Scientist: The target is a GCN5-related N-acetyltransferase from Bacillota: MNKGLGAPHFFTNRLYIRPIEWKDIDDFFNVCSQREVTQYLTFNPHEYLSDTHRVIENMMRAYSMGQSVNFAIVLKSTNHLIGSASLTFNYVNRSAEVGYLLDAKYWNQGYMSEAIQALIEVAFNYYRVEFLYAKHIVENIASQKIIEKMHFKKIRVQEQSYIKNQHIYSIVEYILPKDVYFMNKK

The starting binder is a nanobody, numbered sequentially along its chain: QVKLQQSGGGLVQPGGSLRLSCAASESITTGYVMGWYRQAPGNQRELVATINSKGYTAYADSVKGRFTISRDNAKNTVYLQMNNLEPGDTAVYYCNLYAMVRRGSTKDYWGQGTQVTVSS

The two are predicted to dock like this:
Amino acid sequence: MNKGLGAPHFFTNRLYIRPIEWKDIDDFFNVCSQREVTQYLTFNPHEYLSDTHRVIENMMRAYSMGQSVNFAIVLKSTNHLIGSASLTFNYVNRSAEVGYLLDAKYWNQGYMSEAIQALIEVAFNYYRVEFLYAKHIVENIASQKIIEKMHFKKIRVQEQSYIKNQHIYSIVEYILPKDVYFMNKK
Amino acid sequence: QVKLQQSGGGLVQPGGSLRLSCAASESITTGYVMGWYRQAPGNQRELVATINSKGYTAYADSVKGRFTISRDNAKNTVYLQMNNLEPGDTAVYYCNLYAMVRRGSTKDYWGQGTQVTVSS
Repeated sequence: MNKGLGAPHFFTNRLYIRPIEWKDIDDFFNVCSQREVTQYLTFNPHEYLSDTHRVIENMMRAYSMGQSVNFAIVLKSTNHLIGSASLTFNYVNRSAEVGYLLDAKYWNQGYMSEAIQALIEVAFNYYRVEFLYAKHIVENIASQKIIEKMHFKKIRVQEQSYIKNQHIYSIVEYILPKDVYFMNKK
Repeated sequence: QVKLQQSGGGLVQPGGSLRLSCAASESITTGYVMGWYRQAPGNQRELVATINSKGYTAYADSVKGRFTISRDNAKNTVYLQMNNLEPGDTAVYYCNLYAMVRRGSTKDYWGQGTQVTVSS
């Protein structure tokens, strides 16, 4: 978890996962403009390409500061970005928080699970964190299923802690210890 | 099946200290973490501190700097030293062991719980 570790490129059966780039802006906008994609995330659907430009600019800045890394999830067969995944680092705890989103067109086909499993491996093996965190709004059952499938353990429910568009939501937080991850690999 | 036996707890004034212990019934040779959770009335159980096999720790923000988790591998025991206790620390504290018991299968083991009460 040191400044200057870089951001690796890696592959799964169907996906090419690499640092997000400016060339991704149109594909990323198409994903982030979908209401169903943003429904349980901390932002509303992007309306203009400039919304997406600002997000990518912030991602580049956070990377340069060593705070986070943001990956494009690229479908090999089309060479288009279909989603993104992130690690936000906490150097004091030797940990990172996982974030992700996926074009609704590709839901329920195992793509997000495929991407997140690879991201977890990179977090533990490349970035050398000892713990991963994940969280979701209680109502986000799809995210819950992915997180539990990856053997994250619930650690807290923050009741009525998040307000979006005048709705009050509860947040569930999870931890994945490196030790448990390695046992699953055997 | 692993069994977790807790000890410690009780009533203490604000600013006081307590030490909790949790002994596992078997030597633990699989990939696992141990830790402490707590549950106050009306709340869901939450992580307080966890320690992995290498000795790395993670703490809830609310207890950082006041609580210290440690382990004694020879005794299969984890400890929670709780210093500068506040009324908000009042809860039932549970020892936890979270492990992959076989490929693709995880299990939680829980101690019986012990009450910690911080009151003037």

Colleague: All structures and outcomes here are computed predictions, and none has been confirmed by experiment.

Scientist: With the starting design as the template, what is the outcome of editing binder Asn52 to Asp?

Colleague: A large reduction in predicted binding. Asn52, in CDR2, hydrogen-bonds to target Glu130 and rests against target Phe131. With Asp, the binder cannot be placed reliably. The shape is similar, so the likely cause is a negative charge facing the negative Glu130.

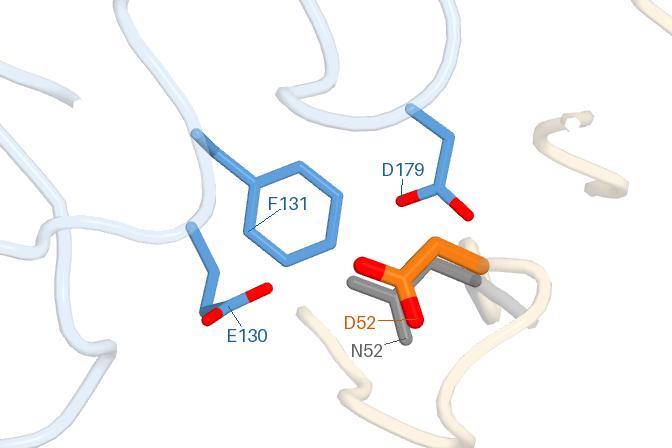
Binder Asn52 to Asp, overlaid on the template's pose, with the old side chain gray, the new one orange, and target Glu130, Phe131 and Asp179 blue. Here and below, any dashes link polar atoms that lie close in one sampled model; the description keeps to bonds found in a majority of the models.

Scientist: Is binder Tyr98 to Gln a favourable edit?

Colleague: No, it is predicted to be very unfavourable. This CDR3 tyrosine lies against target Lys153 and Val180 and hydrogen-bonds to the backbone of target His151. Gln leaves the docking uncertain, perhaps because it cannot replace the ring's broad surface.

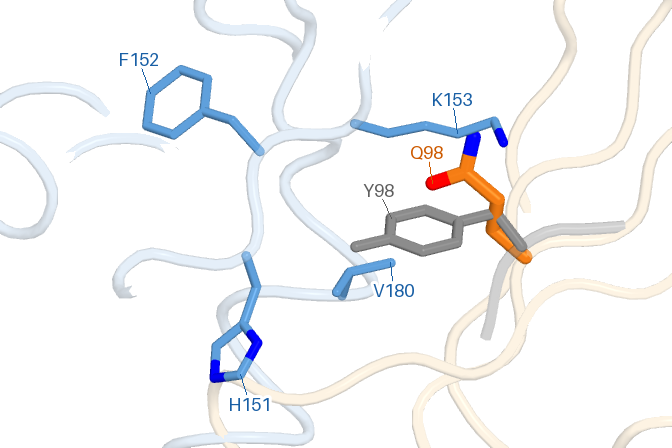
Binder Tyr98 to Gln, overlaid on the template's pose, with target His151, Phe152, Lys153 and Val180.

Scientist: Does binder Arg103 to Ile do anything to binding?

Colleague: Yes, it greatly weakens predicted binding. Arg103, in CDR3, leans on target Lys186, and the Ile variant has no dependable placement. A branched, nonpolar side chain may suit this polar spot poorly, though that contact hardly explains so large a loss.

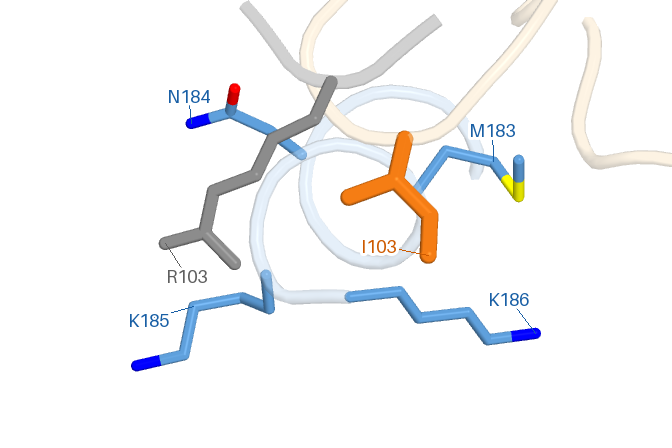
Binder Arg103 to Ile, overlaid on the template's pose, with target Met183, Asn184, Lys185 and Lys186.

Scientist: Should the binder with Tyr98 to Met bind worse than the template?

Colleague: Yes, it is expected to bind far worse, and no convincing complex emerges. Met is hydrophobic but flexible, which suggests that hydrophobicity alone cannot replace a flat ring against target Lys153 and Val180.

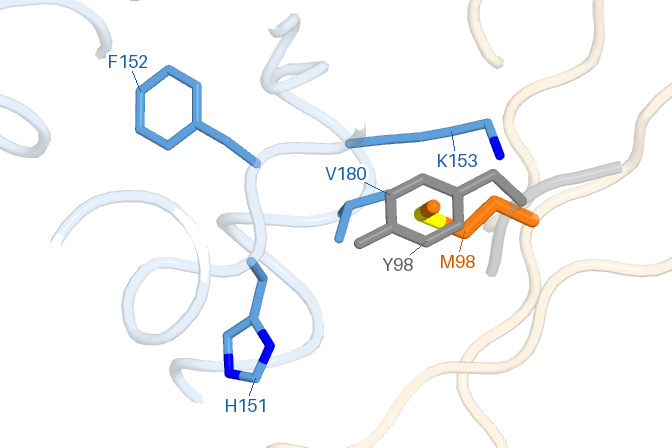
Binder Tyr98 to Met, overlaid on the template's pose, with target His151, Phe152, Lys153 and Val180.

Scientist: What comes of binder Tyr32 to Lys?

Colleague: A large predicted improvement, so this becomes the template. Both residues at this CDR1 position only graze target Asp179. Elsewhere, binder Ala58 now touches target Asn93, and binder Tyr59 gains a backbone hydrogen bond to it. A positive charge near Asp179 may help, but the local contacts do not settle the cause.

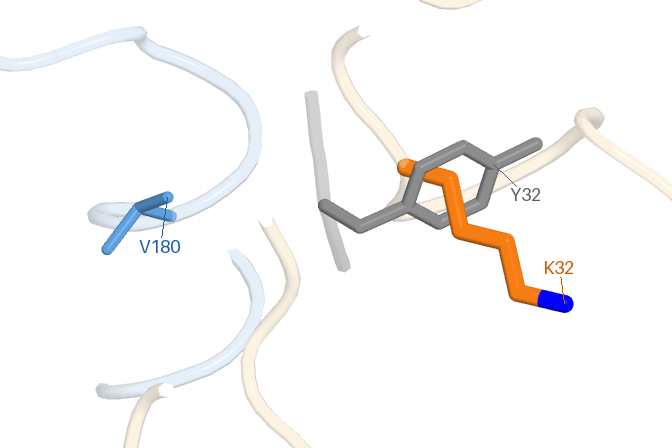
Binder Tyr32 to Lys, with target Val180.

Scientist: On this template, is binder Tyr98 to Asn favourable?

Colleague: No, the prediction is strongly unfavourable. The ring here sits against target Lys153, Pro177 and Val180. Asn gives no trustworthy arrangement, and is probably too short and polar to cover that patch.

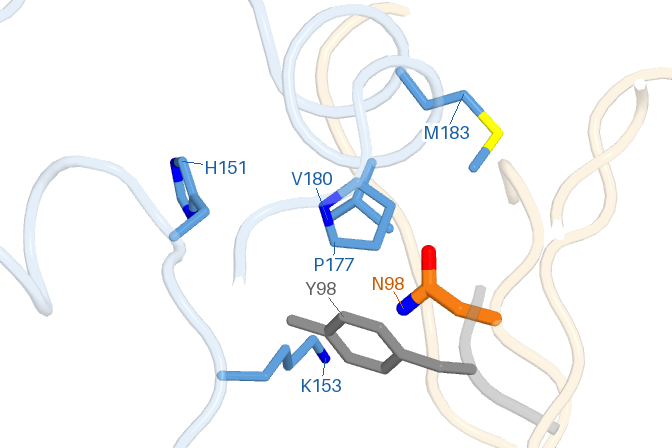
Binder Tyr98 to Asn, with target His151, Lys153, Pro177, Val180 and Met183.

Scientist: Does binder Tyr59 to Gln affect binding at all?

Colleague: Not really, it is predicted to be neutral, and the template keeps Tyr. The backbone hydrogen bond from this CDR2 position to target Asn93 fades to a light touch, so that bond seems dispensable.

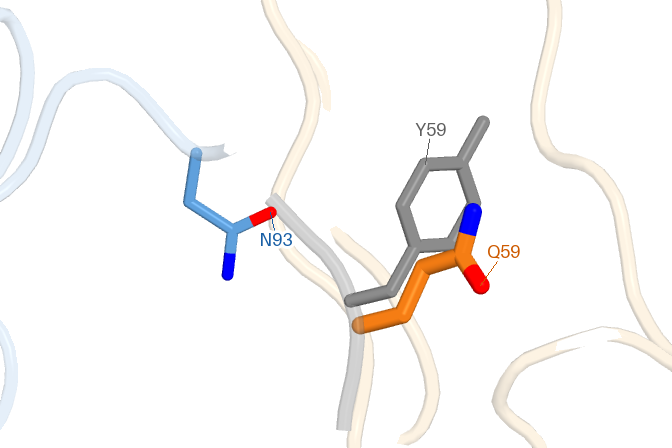
Binder Tyr59 to Gln, with target Asn93.

Scientist: Should binder Tyr98 to Phe fare worse than the template?

Colleague: No, predicted binding is about the same, and Tyr stays. Phe keeps the contacts with target Lys153, Pro177 and Val180. Alongside Gln, Met and Asn, this step suggests that the aromatic ring matters much more than its hydroxyl.

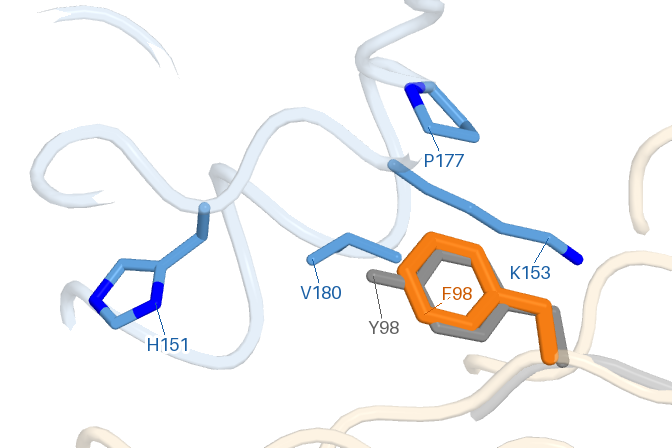
Binder Tyr98 to Phe, with target His151, Lys153, Pro177 and Val180.

Scientist: What is the outcome of binder Arg103 to Leu?

Colleague: A large drop in modelled binding. In this template Arg only brushes target Asn184 and Lys186. Leu makes fuller contact with Lys186, but binder Gly104 loses its backbone hydrogen bond to Asn184, and binder Ala58 and Tyr59 lose their links to target Asn93. As with Ile, a nonpolar residue may unsettle the loop.

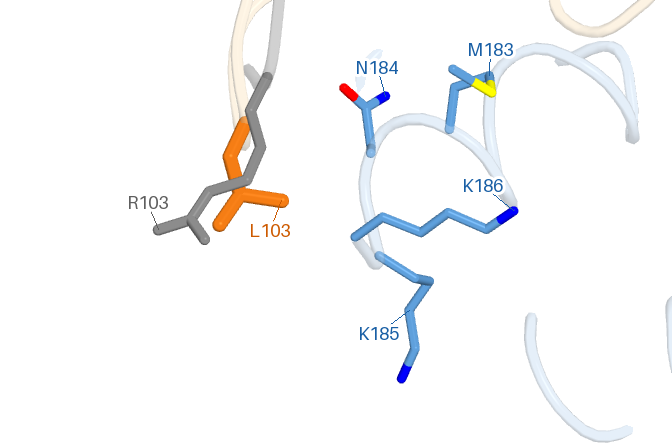
Binder Arg103 to Leu, with target Met183, Asn184, Lys185 and Lys186.

Scientist: With Lys32 in the binder, is Asn52 to Asp favourable?

Colleague: No, it is again predicted to be very unfavourable. Asn still meets target Glu130 and Phe131, while Asp leaves the complex unresolved. Lys32 apparently cannot offset the likely repulsion from Glu130.

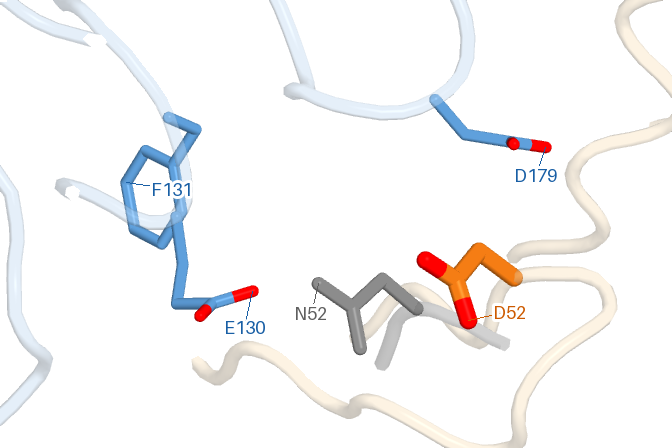
Binder Asn52 to Asp, with target Glu130, Phe131 and Asp179.

Scientist: Does binder Lys32 to Arg change binding?

Colleague: Yes, it weakens predicted binding, so Lys stays. Both skim target Asp179, so positive charge alone seems insufficient to explain Lys's advantage. The backbone hydrogen bond from binder Tyr59 to target Asn93 disappears, but losing it was harmless in an earlier step, so the cause is unclear.

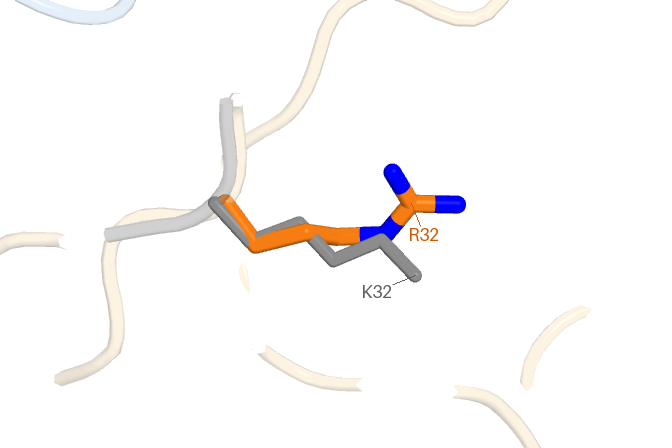
Binder Lys32 to Arg, with no target residue close enough to be drawn.

Scientist: Should the binder with Gly31 to Arg bind worse than the template?

Colleague: Yes, far worse by prediction. Gly31, in CDR1, lightly touches target Asp179 and Met183, while Arg grazes only Met183. Binder Val33, Tyr56 and Tyr98 gain packing, but hydrogen bonds are lost from binder Tyr37 to target Lys153 and from binder Leu47 to target Arg156. Binder Ala58 also leaves target Asn93. The added bulk may shift the whole binder.

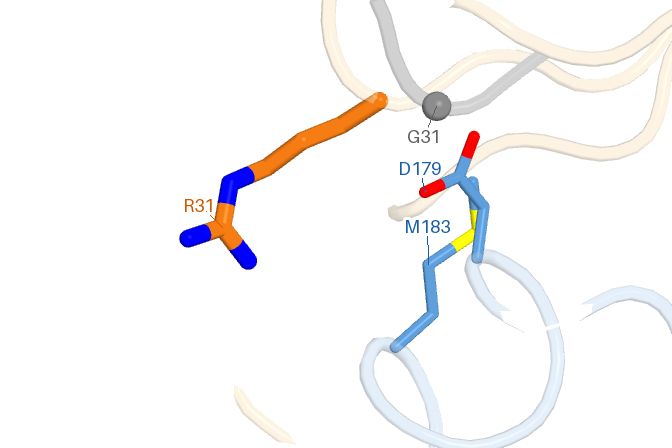
Binder Gly31 to Arg, with target Asp179 and Met183.

Scientist: What results from binder Tyr56 to Arg?

Colleague: A large reduction in expected binding. This CDR2 ring rests on target Arg94 and Glu130, and with Arg the binder finds no reliable position. Arg could in principle pair with Glu130, but losing the ring and bringing like charge near Arg94 may outweigh that.

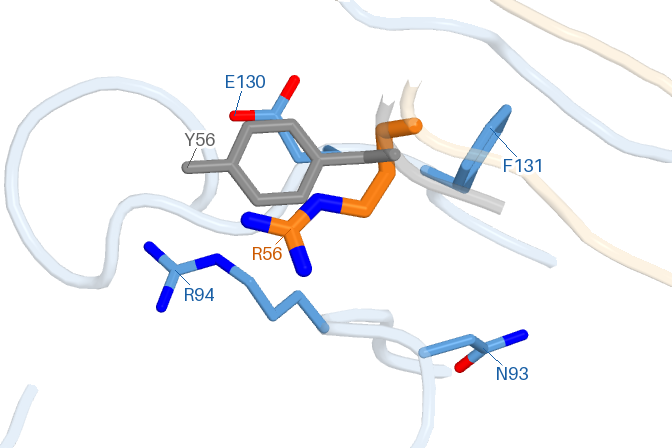
Binder Tyr56 to Arg, with target Asn93, Arg94, Glu130 and Phe131.

Scientist: Is binder Gly104 to Pro a favourable change?

Colleague: No, it is computed to be highly unfavourable. Gly104, in CDR3, hydrogen-bonds through its backbone to target Asn184, and the Pro variant's placement is uncertain. Pro restricts the backbone and lacks an amide hydrogen, and either could disrupt this contact.

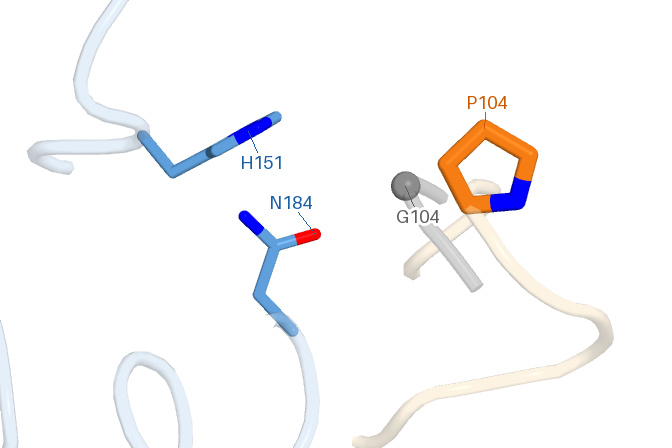
Binder Gly104 to Pro, overlaid on the template's pose, with target His151 and Asn184.

Scientist: Does binder Asn52 to Gln do anything to binding?

Colleague: Yes, it strengthens predicted binding and joins the template. Asn reaches target Glu130 and Phe131. Gln hydrogen-bonds to the backbones of target Glu130, Lys178 and Asp179, and nestles against Phe131, Pro177, Lys178 and Asp179. Its extra methylene probably lets a neutral amide bridge the target's loop and helix. Binder Thr106 also gains contact with target His151, although binder Tyr37 loses its hydrogen bond to target Lys153, and the links to target Asn93 go.

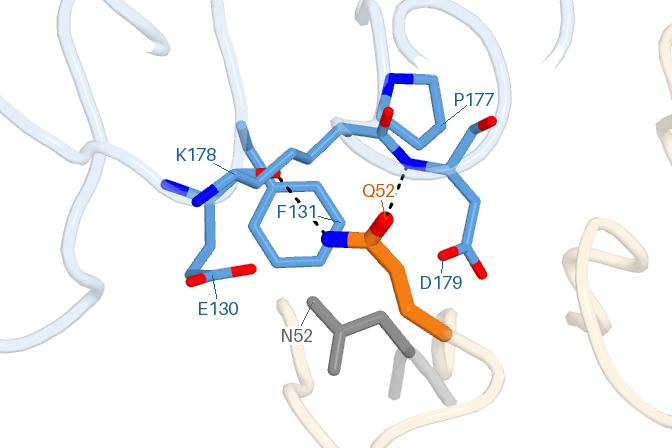
Binder Asn52 to Gln, with target Glu130, Phe131, Pro177, Lys178 and Asp179.

Scientist: Which design is best overall?

Colleague: The binder carrying Tyr32 to Lys and Asn52 to Gln, which has a confidently modelled interface and is predicted to bind far better than the start: QVKLQQSGGGLVQPGGSLRLSCAASESITTGKVMGWYRQAPGNQRELVATIQSKGYTAYADSVKGRFTISRDNAKNTVYLQMNNLEPGDTAVYYCNLYAMVRRGSTKDYWGQGTQVTVSS

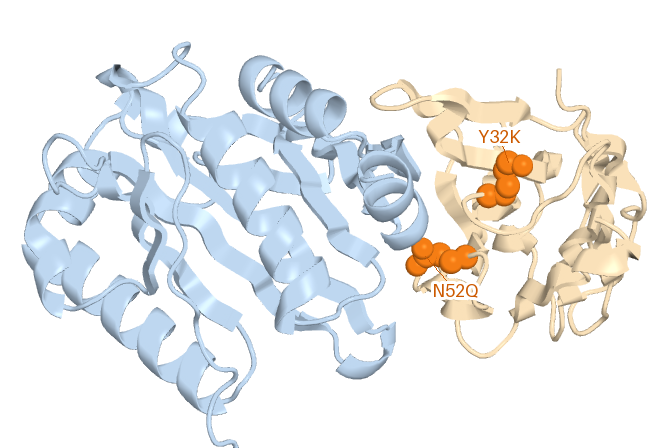
The final complex, with the target pale blue, the binder pale orange and the side chains that differ from the start as orange spheres.

Scientist: What does this target want from a binder?

Colleague: The predictions favour Lys at binder position 32 and a neutral amide at 52, preferably Gln. They favour an aromatic ring at 98, either Tyr or Phe, against target Lys153 and Val180, and keeping binder Tyr56 against target Arg94 and Glu130.

The modelled interface also rests on positions these steps leave untested. Binder Leu47 pairs backbones with target Ile155, binder Ser53 hydrogen-bonds to target Asp179, binder Met100 lies against target His151, Met183 and Asn184, and binder Asp108 forms a salt bridge with target Lys153.

In the binder, the predictions argue against Asp at 52, losing the ring at 98, Arg at 31, 32 or 56, Ile or Leu in place of Arg103, and Pro in place of Gly104.